Fitting a minibinder to a SnoaL-like protein

A tryptophan on a helix is the landmark of this site, which also includes leucines, histidines and an acidic loop. The target is a SnoaL-like domain-containing protein from Actinomycetes, and the binder is a 70-residue minibinder. All structures and outcomes here are computed predictions, untested in the lab.

Target sequence: MHPDHEKLAAGFVTAITTGDTEALRRLYAPDARIWHNGDATEQTVEENLRTLRWLARNLHDFRYEEIRRDPAAHGYVQRHVLRGRLPDGTAIQVPACLFVTVDGGRITRIEEYADSRATDALRAHAAARRAAREAKG

Starting binder: MLKRLTKKELYEEAKKVLIEMLDIDENDEYWMKNFRKFFNKNFPEDDDAIYEVKESEYANIVVYFLIQFH

Folding the sequences together gives this model.
Amino acid sequence: MHPDHEKLAAGFVTAITTGDTEALRRLYAPDARIWHNGDATEQTVEENLRTLRWLARNLHDFRYEEIRRDPAAHGYVQRHVLRGRLPDGTAIQVPACLFVTVDGGRITRIEEYADSRATDALRAHAAARRAAREAKG
Amino acid sequence: MLKRLTKKELYEEAKKVLIEMLDIDENDEYWMKNFRKFFNKNFPEDDDAIYEVKESEYANIVVYFLIQFH
Repeated sequence: MHPDHEKLAAGFVTAITTGDTEALRRLYAPDARIWHNGDATEQTVEENLRTLRWLARNLHDFRYEEIRRDPAAHGYVQRHVLRGRLPDGTAIQVPACLFVTVDGGRITRIEEYADSRATDALRAHAAARRAAREAKG
Repeated sequence: MLKRLTKKELYEEAKKVLIEMLDIDENDEYWMKNFRKFFNKNFPEDDDAIYEVKESEYANIVVYFLIQFH
């Protein structure tokens, strides 16, 4: 993989997990767009930074594990598993693949595909409460 | 303590938490559109459906939403 992309990718992960939004803002092109495979629309940099800042402040042991990076024509592909713990102690793990476009040493676009199974626990919990309510009355 | 809420009421409580957590305007089209889509996908019942939930669960709904945008 291109050494400059490897350095950029490592710096990006570090900035995310430490909540360094000023570093993140410098790593993004100002007009960068971030797309996730559940989005109705793409995020601006500022919308993305709101989410990342919140994650860094609220997810205990927030880290990316099992990182694999591959070159692409105009950037790189990163696969990883996001790991951490919710404030209530629940452990989470979210496998994801990011297609990152780089120009001028800055990220101009991210297209992220993440496993949606992280929300299965929420749906199962809601269904169990609904079923118990119906059974009682 | 469990509360009994309609789906609509649960949405409004979770939305308050989202707004506070992200420090956004309640009229922010990006966040409101995406959160409504997420909420309706995970709570597909009619607006009058009744849920018994703890107040801590409002934050959990928001956390699961935000994880998708990392």

Each mutant is built on the running best and compared with it. Substitutions are always in the binder, and the residues they touch belong to the target.

What does Tyr64Leu do to the starting design? This tyrosine, on the binder's third helix, lies against target Leu86, Ala118, Thr119 and Leu122.

Result: The mutant is a far better predicted binder and becomes the running best. Leucine keeps the same partners, so its smaller, nonpolar side chain probably fits this largely hydrophobic patch more comfortably.

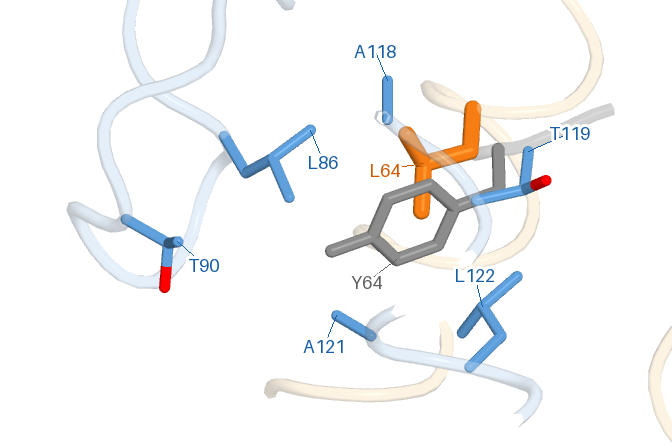
Tyr64Leu, with the old side chain gray, the new one orange, and target residues including Leu86 and Leu122 blue. Here and below, any dashes link polar atoms that lie close in one sampled model; the text goes by what most predictions agree on, which may be fewer bonds.

How about Ile24Trp/Tyr30Asn/Ile50Tyr/His70Trp? Ile24 touches target Arg50, Tyr30 touches Glu47, and Ile50 grazes Arg129 and Arg133. The terminal His70 hydrogen-bonds to target His36, Asn48 and Tyr64.

Result: Predicted binding is about the same, and the running best stays. Trp70 reaches target Ile16 and Leu24, while Asn30 loses Glu47. Gains and losses may cancel.

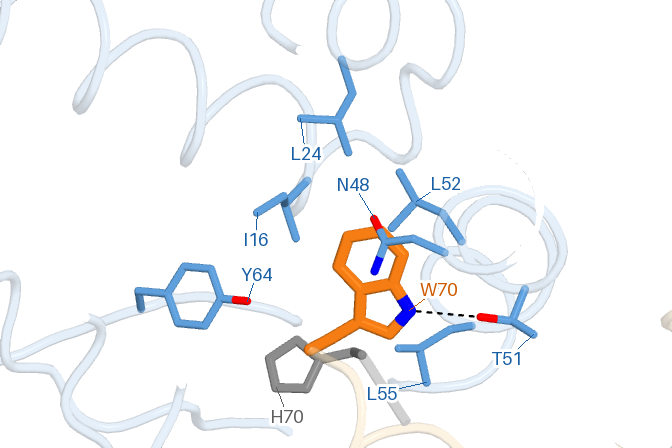
His70Trp among target Ile16, Leu24, Leu52 and Leu55.

What happens with Glu45Asp/Val63Ile/Gln68Leu? Loop residue Glu45 forms a salt bridge with target Arg130. On the third helix, Val63 touches Asn58, Leu59, Leu86 and Pro87, and Gln68 hydrogen-bonds to Asp39.

Result: The combination is expected to hurt. Asp45 keeps the bridge, but Ile63 shifts to Trp54 and Leu86, and Leu68 rests on Ser116. Losing the bond to Asp39 may contribute.

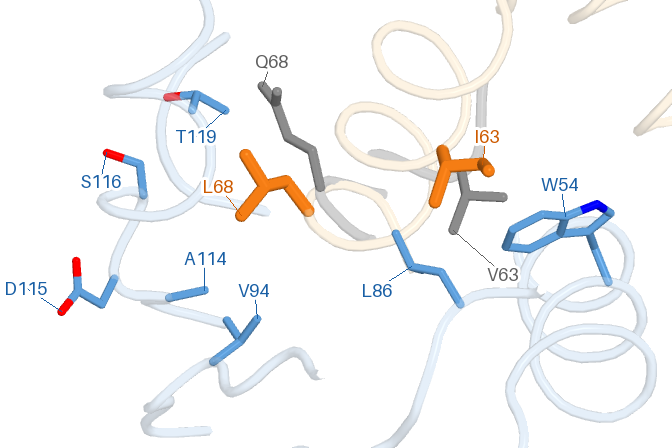
Val63Ile/Gln68Leu near target Trp54, Leu86 and Ser116.

What of Val63Lys/Leu66Arg/Phe69Ser, all on the third helix? Val63 sits by target Leu86, Leu66 covers Thr51, Trp54 and Leu55, and Phe69 leans on Asp39.

Result: This mutant is predicted to bind far more weakly and cannot be placed reliably. Putting charges on a hydrophobic face is a plausible cause.

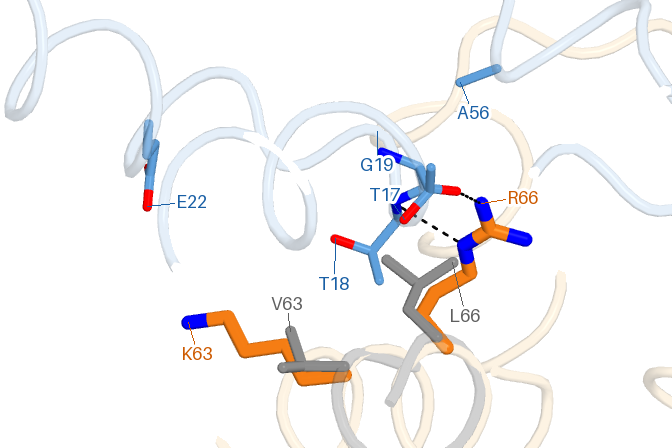
Val63Lys/Leu66Arg, with the old binder overlaid on the new pose, near target Thr17, Thr18 and Glu22.

What does removing a hydroxyl with Tyr51Phe do? This strand tyrosine touches target Ala126 and Arg129.

Result: It is predicted to diminish binding. Phe51 keeps only Ala126, and binder Gln68 loses its bond to Asp39. The hydroxyl may help hold the ring against Arg129 in this design.

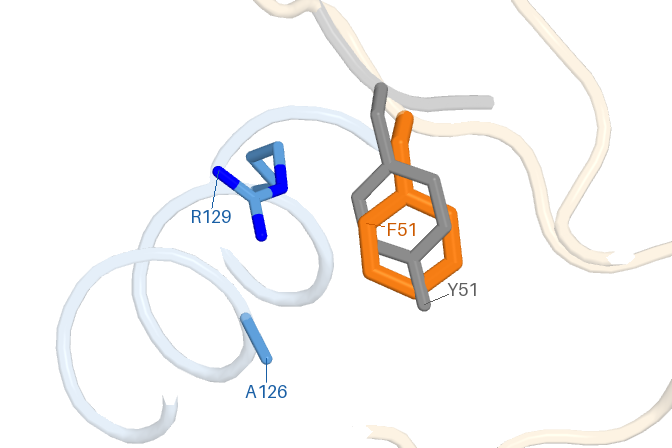
Tyr51Phe beside target Ala126 and Arg129.

How does Tyr30Arg/Val63Ala/Phe69Leu fare? Tyr30, on the second helix, rests on target Glu47, while Val63 meets the Leu86 region and Phe69 meets Asp39.

Result: It is a better predicted binder, and all three substitutions carry forward. Arg30 forms a salt bridge with Glu47 and bonds to the Glu42 backbone, Ala63 touches Trp54, and Leu69 lies against His36. Charge pairing is an appealing explanation, though no substitution is isolated.

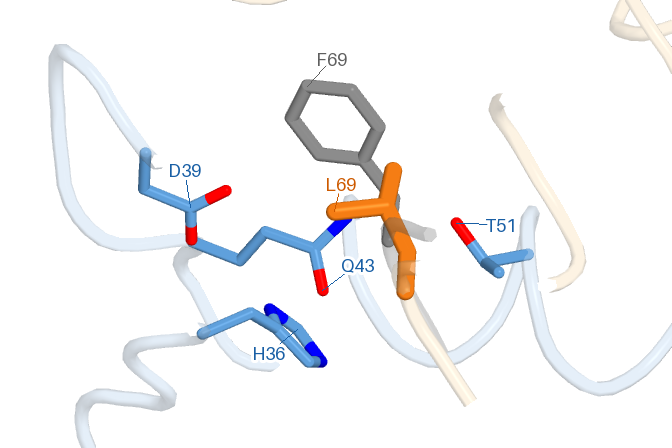
Phe69Leu with target His36, Asp39, Gln43 and Thr51.

What follows from Arg30Tyr/Ala63Ile/Leu64Tyr? Arg30 pairs with target Glu47, Ala63 touches Trp54, and Leu64 meets Ala118, Thr119 and Leu122.

Result: Much weaker binding is predicted. Tyr30 spreads over the target's Thr41 to Gln43 loop but forfeits the salt bridge, Ile63 adds Leu86 and Pro87, and binder Tyr64 loses Thr119. Larger neighbours at 63 and 64 may crowd the interface.

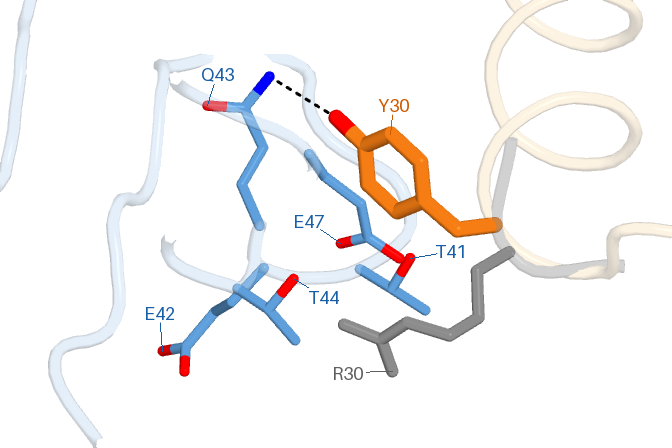
Arg30Tyr beside target Thr41, Glu42, Gln43 and Glu47.

And Asn34Lys/Asn42Tyr/Glu45Asp/His70Leu? On the second helix, Asn34 bonds to the backbone of target Ala40 and Thr41, and Asn42 to Thr119. Glu45 pairs with Arg130, and His70 now bonds to His80 and Glu112.

Result: These are expected to hurt badly. Lys34 gains a salt bridge to Asp39 but drops the backbone bonds, and Leu70 loses histidine's polar partners. Those losses may matter most, since Tyr42 and Asp45 keep their predecessors' contacts.

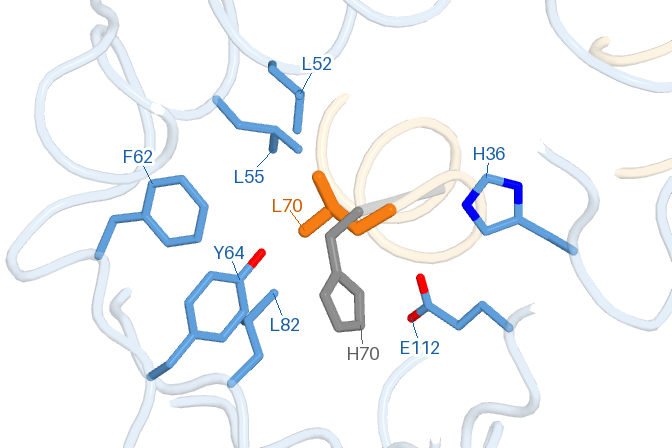
His70Leu among target His36, Leu52, Leu55, Leu82 and Glu112.

What about Lys41Asn/Asp46Pro/Ile50Lys/Ala59Leu? Lys41 only brushes target Ser116 and Arg123, and Ile50 brushes Arg129 and Arg133. The other two have no lasting contact.

Result: The set is predicted to boost binding and joins the running best. Only Leu59, on the third helix, makes a steady contact, with Pro87. That packing, less positive charge near Arg123, or a proline-stiffened loop could each contribute.

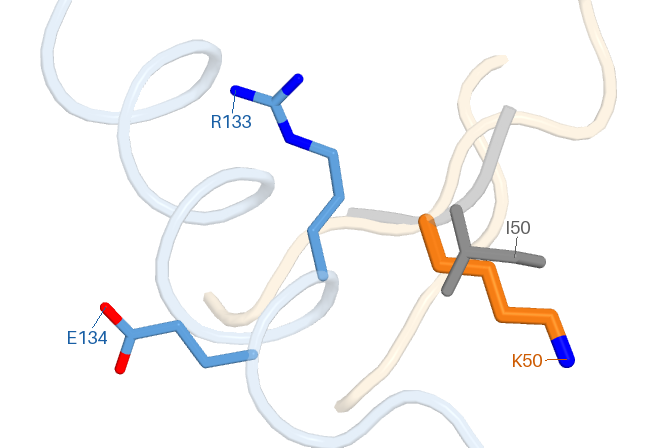
Ile50Lys near target Arg133 and Glu134.

Where does Arg30Tyr/Asn34Lys/Leu64Ile/His70Asn lead? The old residues engage, respectively, target Glu47, the Ala40 and Thr41 backbone, the Leu122 patch, and His80 with Glu112.

Result: This is a far poorer predicted binder. Ile64 keeps leucine's partners, but the Glu47 salt bridge disappears, Lys34 turns to Asp39, and Asn70 leaves His80 and Glu112. The disrupted polar contacts probably share the blame.

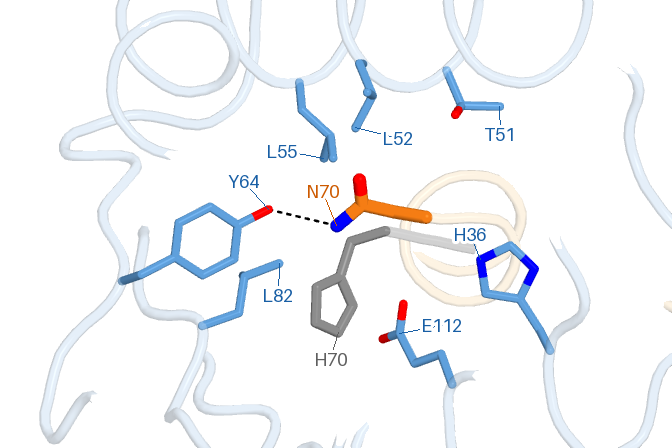
His70Asn with target His36, Leu52, Leu55 and Glu112.

How does Tyr51Phe behave in this newer background, where the tyrosine merely grazes target Ala126?

Result: Predicted binding is essentially unchanged, and tyrosine stays. Phe51 touches Ala126, and its backbone bonds to Arg133. Perhaps the hydroxyl matters less when there is no Arg129 contact to lose.

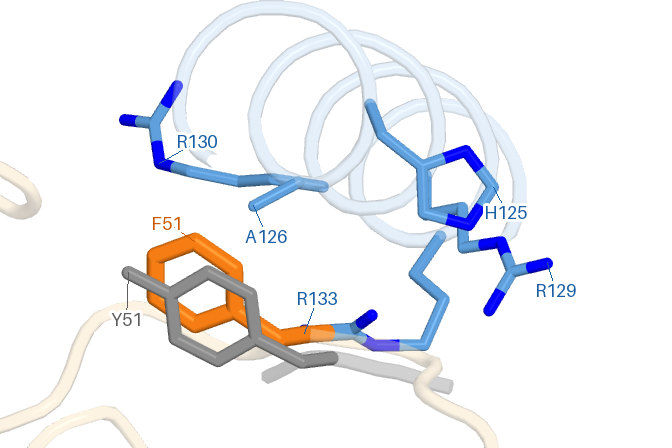
Tyr51Phe near target Ala126, Arg129 and Arg133.

What is the effect of Trp31Ala? This second-helix tryptophan lies across target Glu47 and Arg50.

Result: It is predicted to diminish binding sharply. Ala31 makes no lasting contact, and binder Ile24 and Asn34 lose their holds on Arg50 and the target's loop backbone. The broad ring seems to brace this whole region.

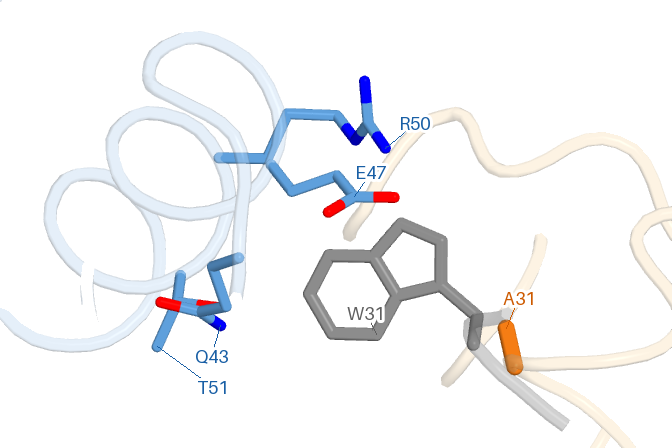
Trp31Ala beside target Gln43, Glu47, Arg50 and Thr51.

What comes of Asn34Lys/Asn41Lys/Asn60Ser/Ala63Ile? Asn34 holds the target's loop backbone, Asn41 has no steady partner, Asn60 bonds to Asp88, and Ala63 touches Trp54.

Result: The mutant is predicted to bind much more weakly. Ser60 keeps Asp88, but Lys34 again trades backbone bonds for Asp39, Lys41 approaches the like-charged Arg123, and Ile63 leaves Trp54. Every mutant so far with Lys34 fares poorly, though always alongside other substitutions.

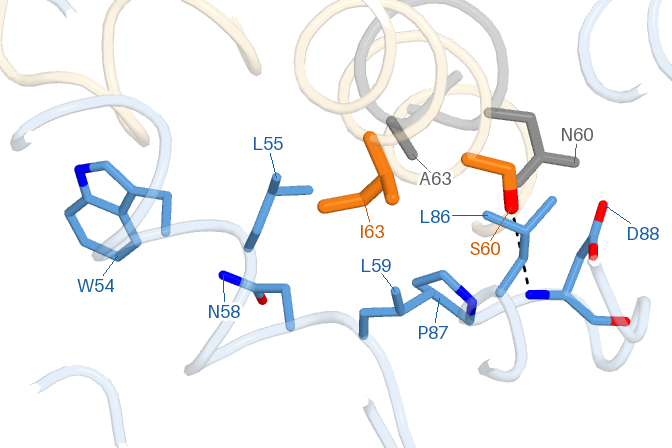
Asn60Ser/Ala63Ile near target Trp54, Leu86, Pro87 and Asp88.

What does one extra methylene do in Asn42Gln? Asn42 hydrogen-bonds to target Thr119 and touches Leu122.

Result: It is expected to hurt greatly. Gln42 only skims Thr119 and Arg123, suggesting that the amide needs the shorter side chain to line up its bond.

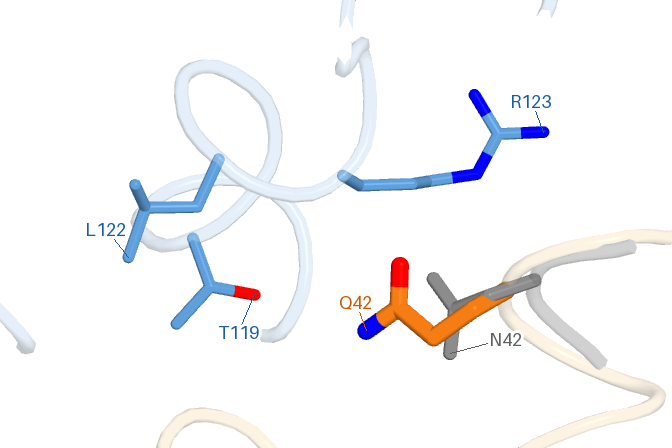
Asn42Gln with target Thr119, Leu122 and Arg123.

How does Phe38Leu/Phe43Val/Val53Ser/Glu57Arg turn out? Both phenylalanines press on target Leu122, Glu57 bonds to His125, and Val53 has no regular target partner.

Result: It is a much poorer predicted binder, with no dependable docking arrangement. Lost aromatic packing, reversed charge or a loosened fold could be responsible.

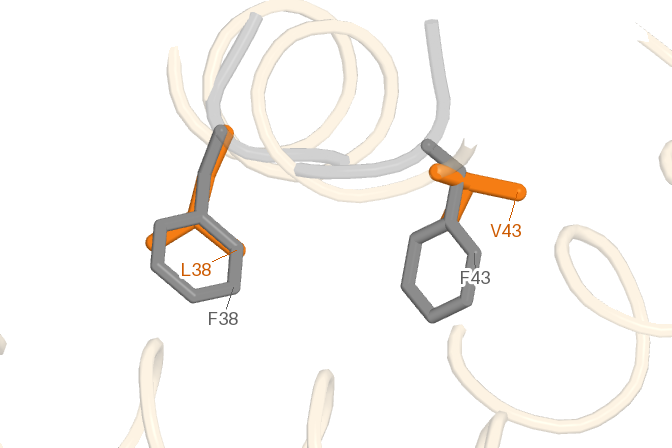
Phe38Leu/Phe43Val, with the old binder superimposed on the new pose.

What about Trp31His, which swaps the ring lying on target Glu47 and Arg50 for a smaller one?

Result: Far weaker binding is predicted, and the binder's placement becomes uncertain. Together with Trp31Ala, this suggests the position needs tryptophan's large surface.

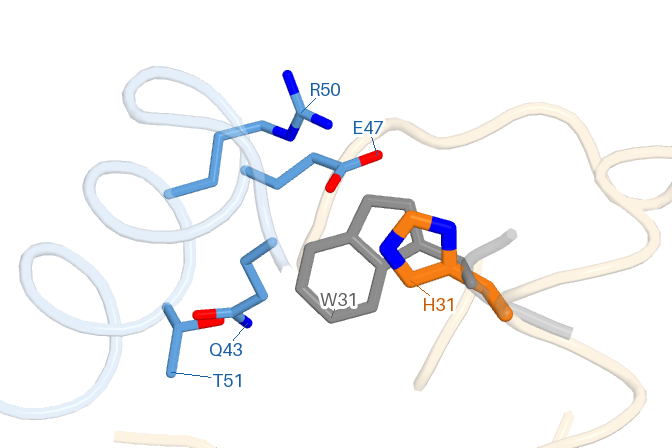
Trp31His near target Gln43, Glu47, Arg50 and Thr51.

The overall best carries Tyr30Arg/Lys41Asn/Asp46Pro/Ile50Lys/Ala59Leu/Val63Ala/Tyr64Leu/Phe69Leu. It has a confidently modelled interface and is predicted to bind far more tightly than the start.

Final binder: MLKRLTKKELYEEAKKVLIEMLDIDENDERWMKNFRKFFNNNFPEPDDAKYEVKESEYLNIVALFLIQLH

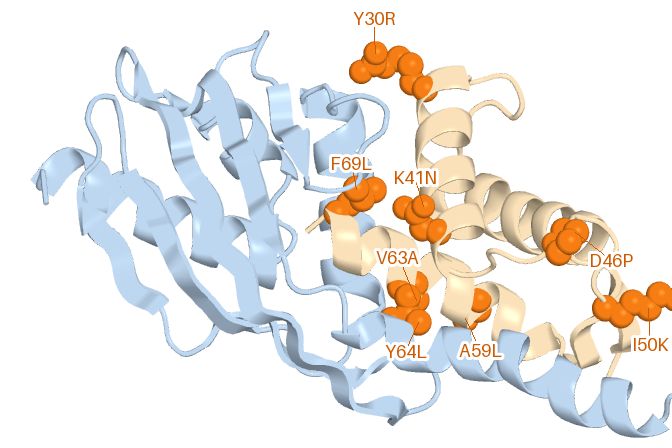
The final complex, with the target pale blue, the binder pale orange, and side chains changed from the start as orange spheres.

The predictions favor three binder residues most clearly, each supported by a lone substitution: leucine at 64 on the target's Leu122 patch, tryptophan at 31 across Glu47 and Arg50, and asparagine at 42 bonding to Thr119.

Grouped substitutions give more tentative support to arginine at 30 for target Glu47, asparagine at 34 for the loop backbone, and phenylalanines at 38 and 43 for Leu122. They also favor alanine at 63 and leucine at 66 against Trp54, and histidine at 70 for His80 and Glu112, although tryptophan there appears tolerated in an earlier background. The models argue against charging the third helix's hydrophobic face, adding bulk at 63 and 64, shrinking the ring at 31, or lengthening the short polar side chains at 34 and 42.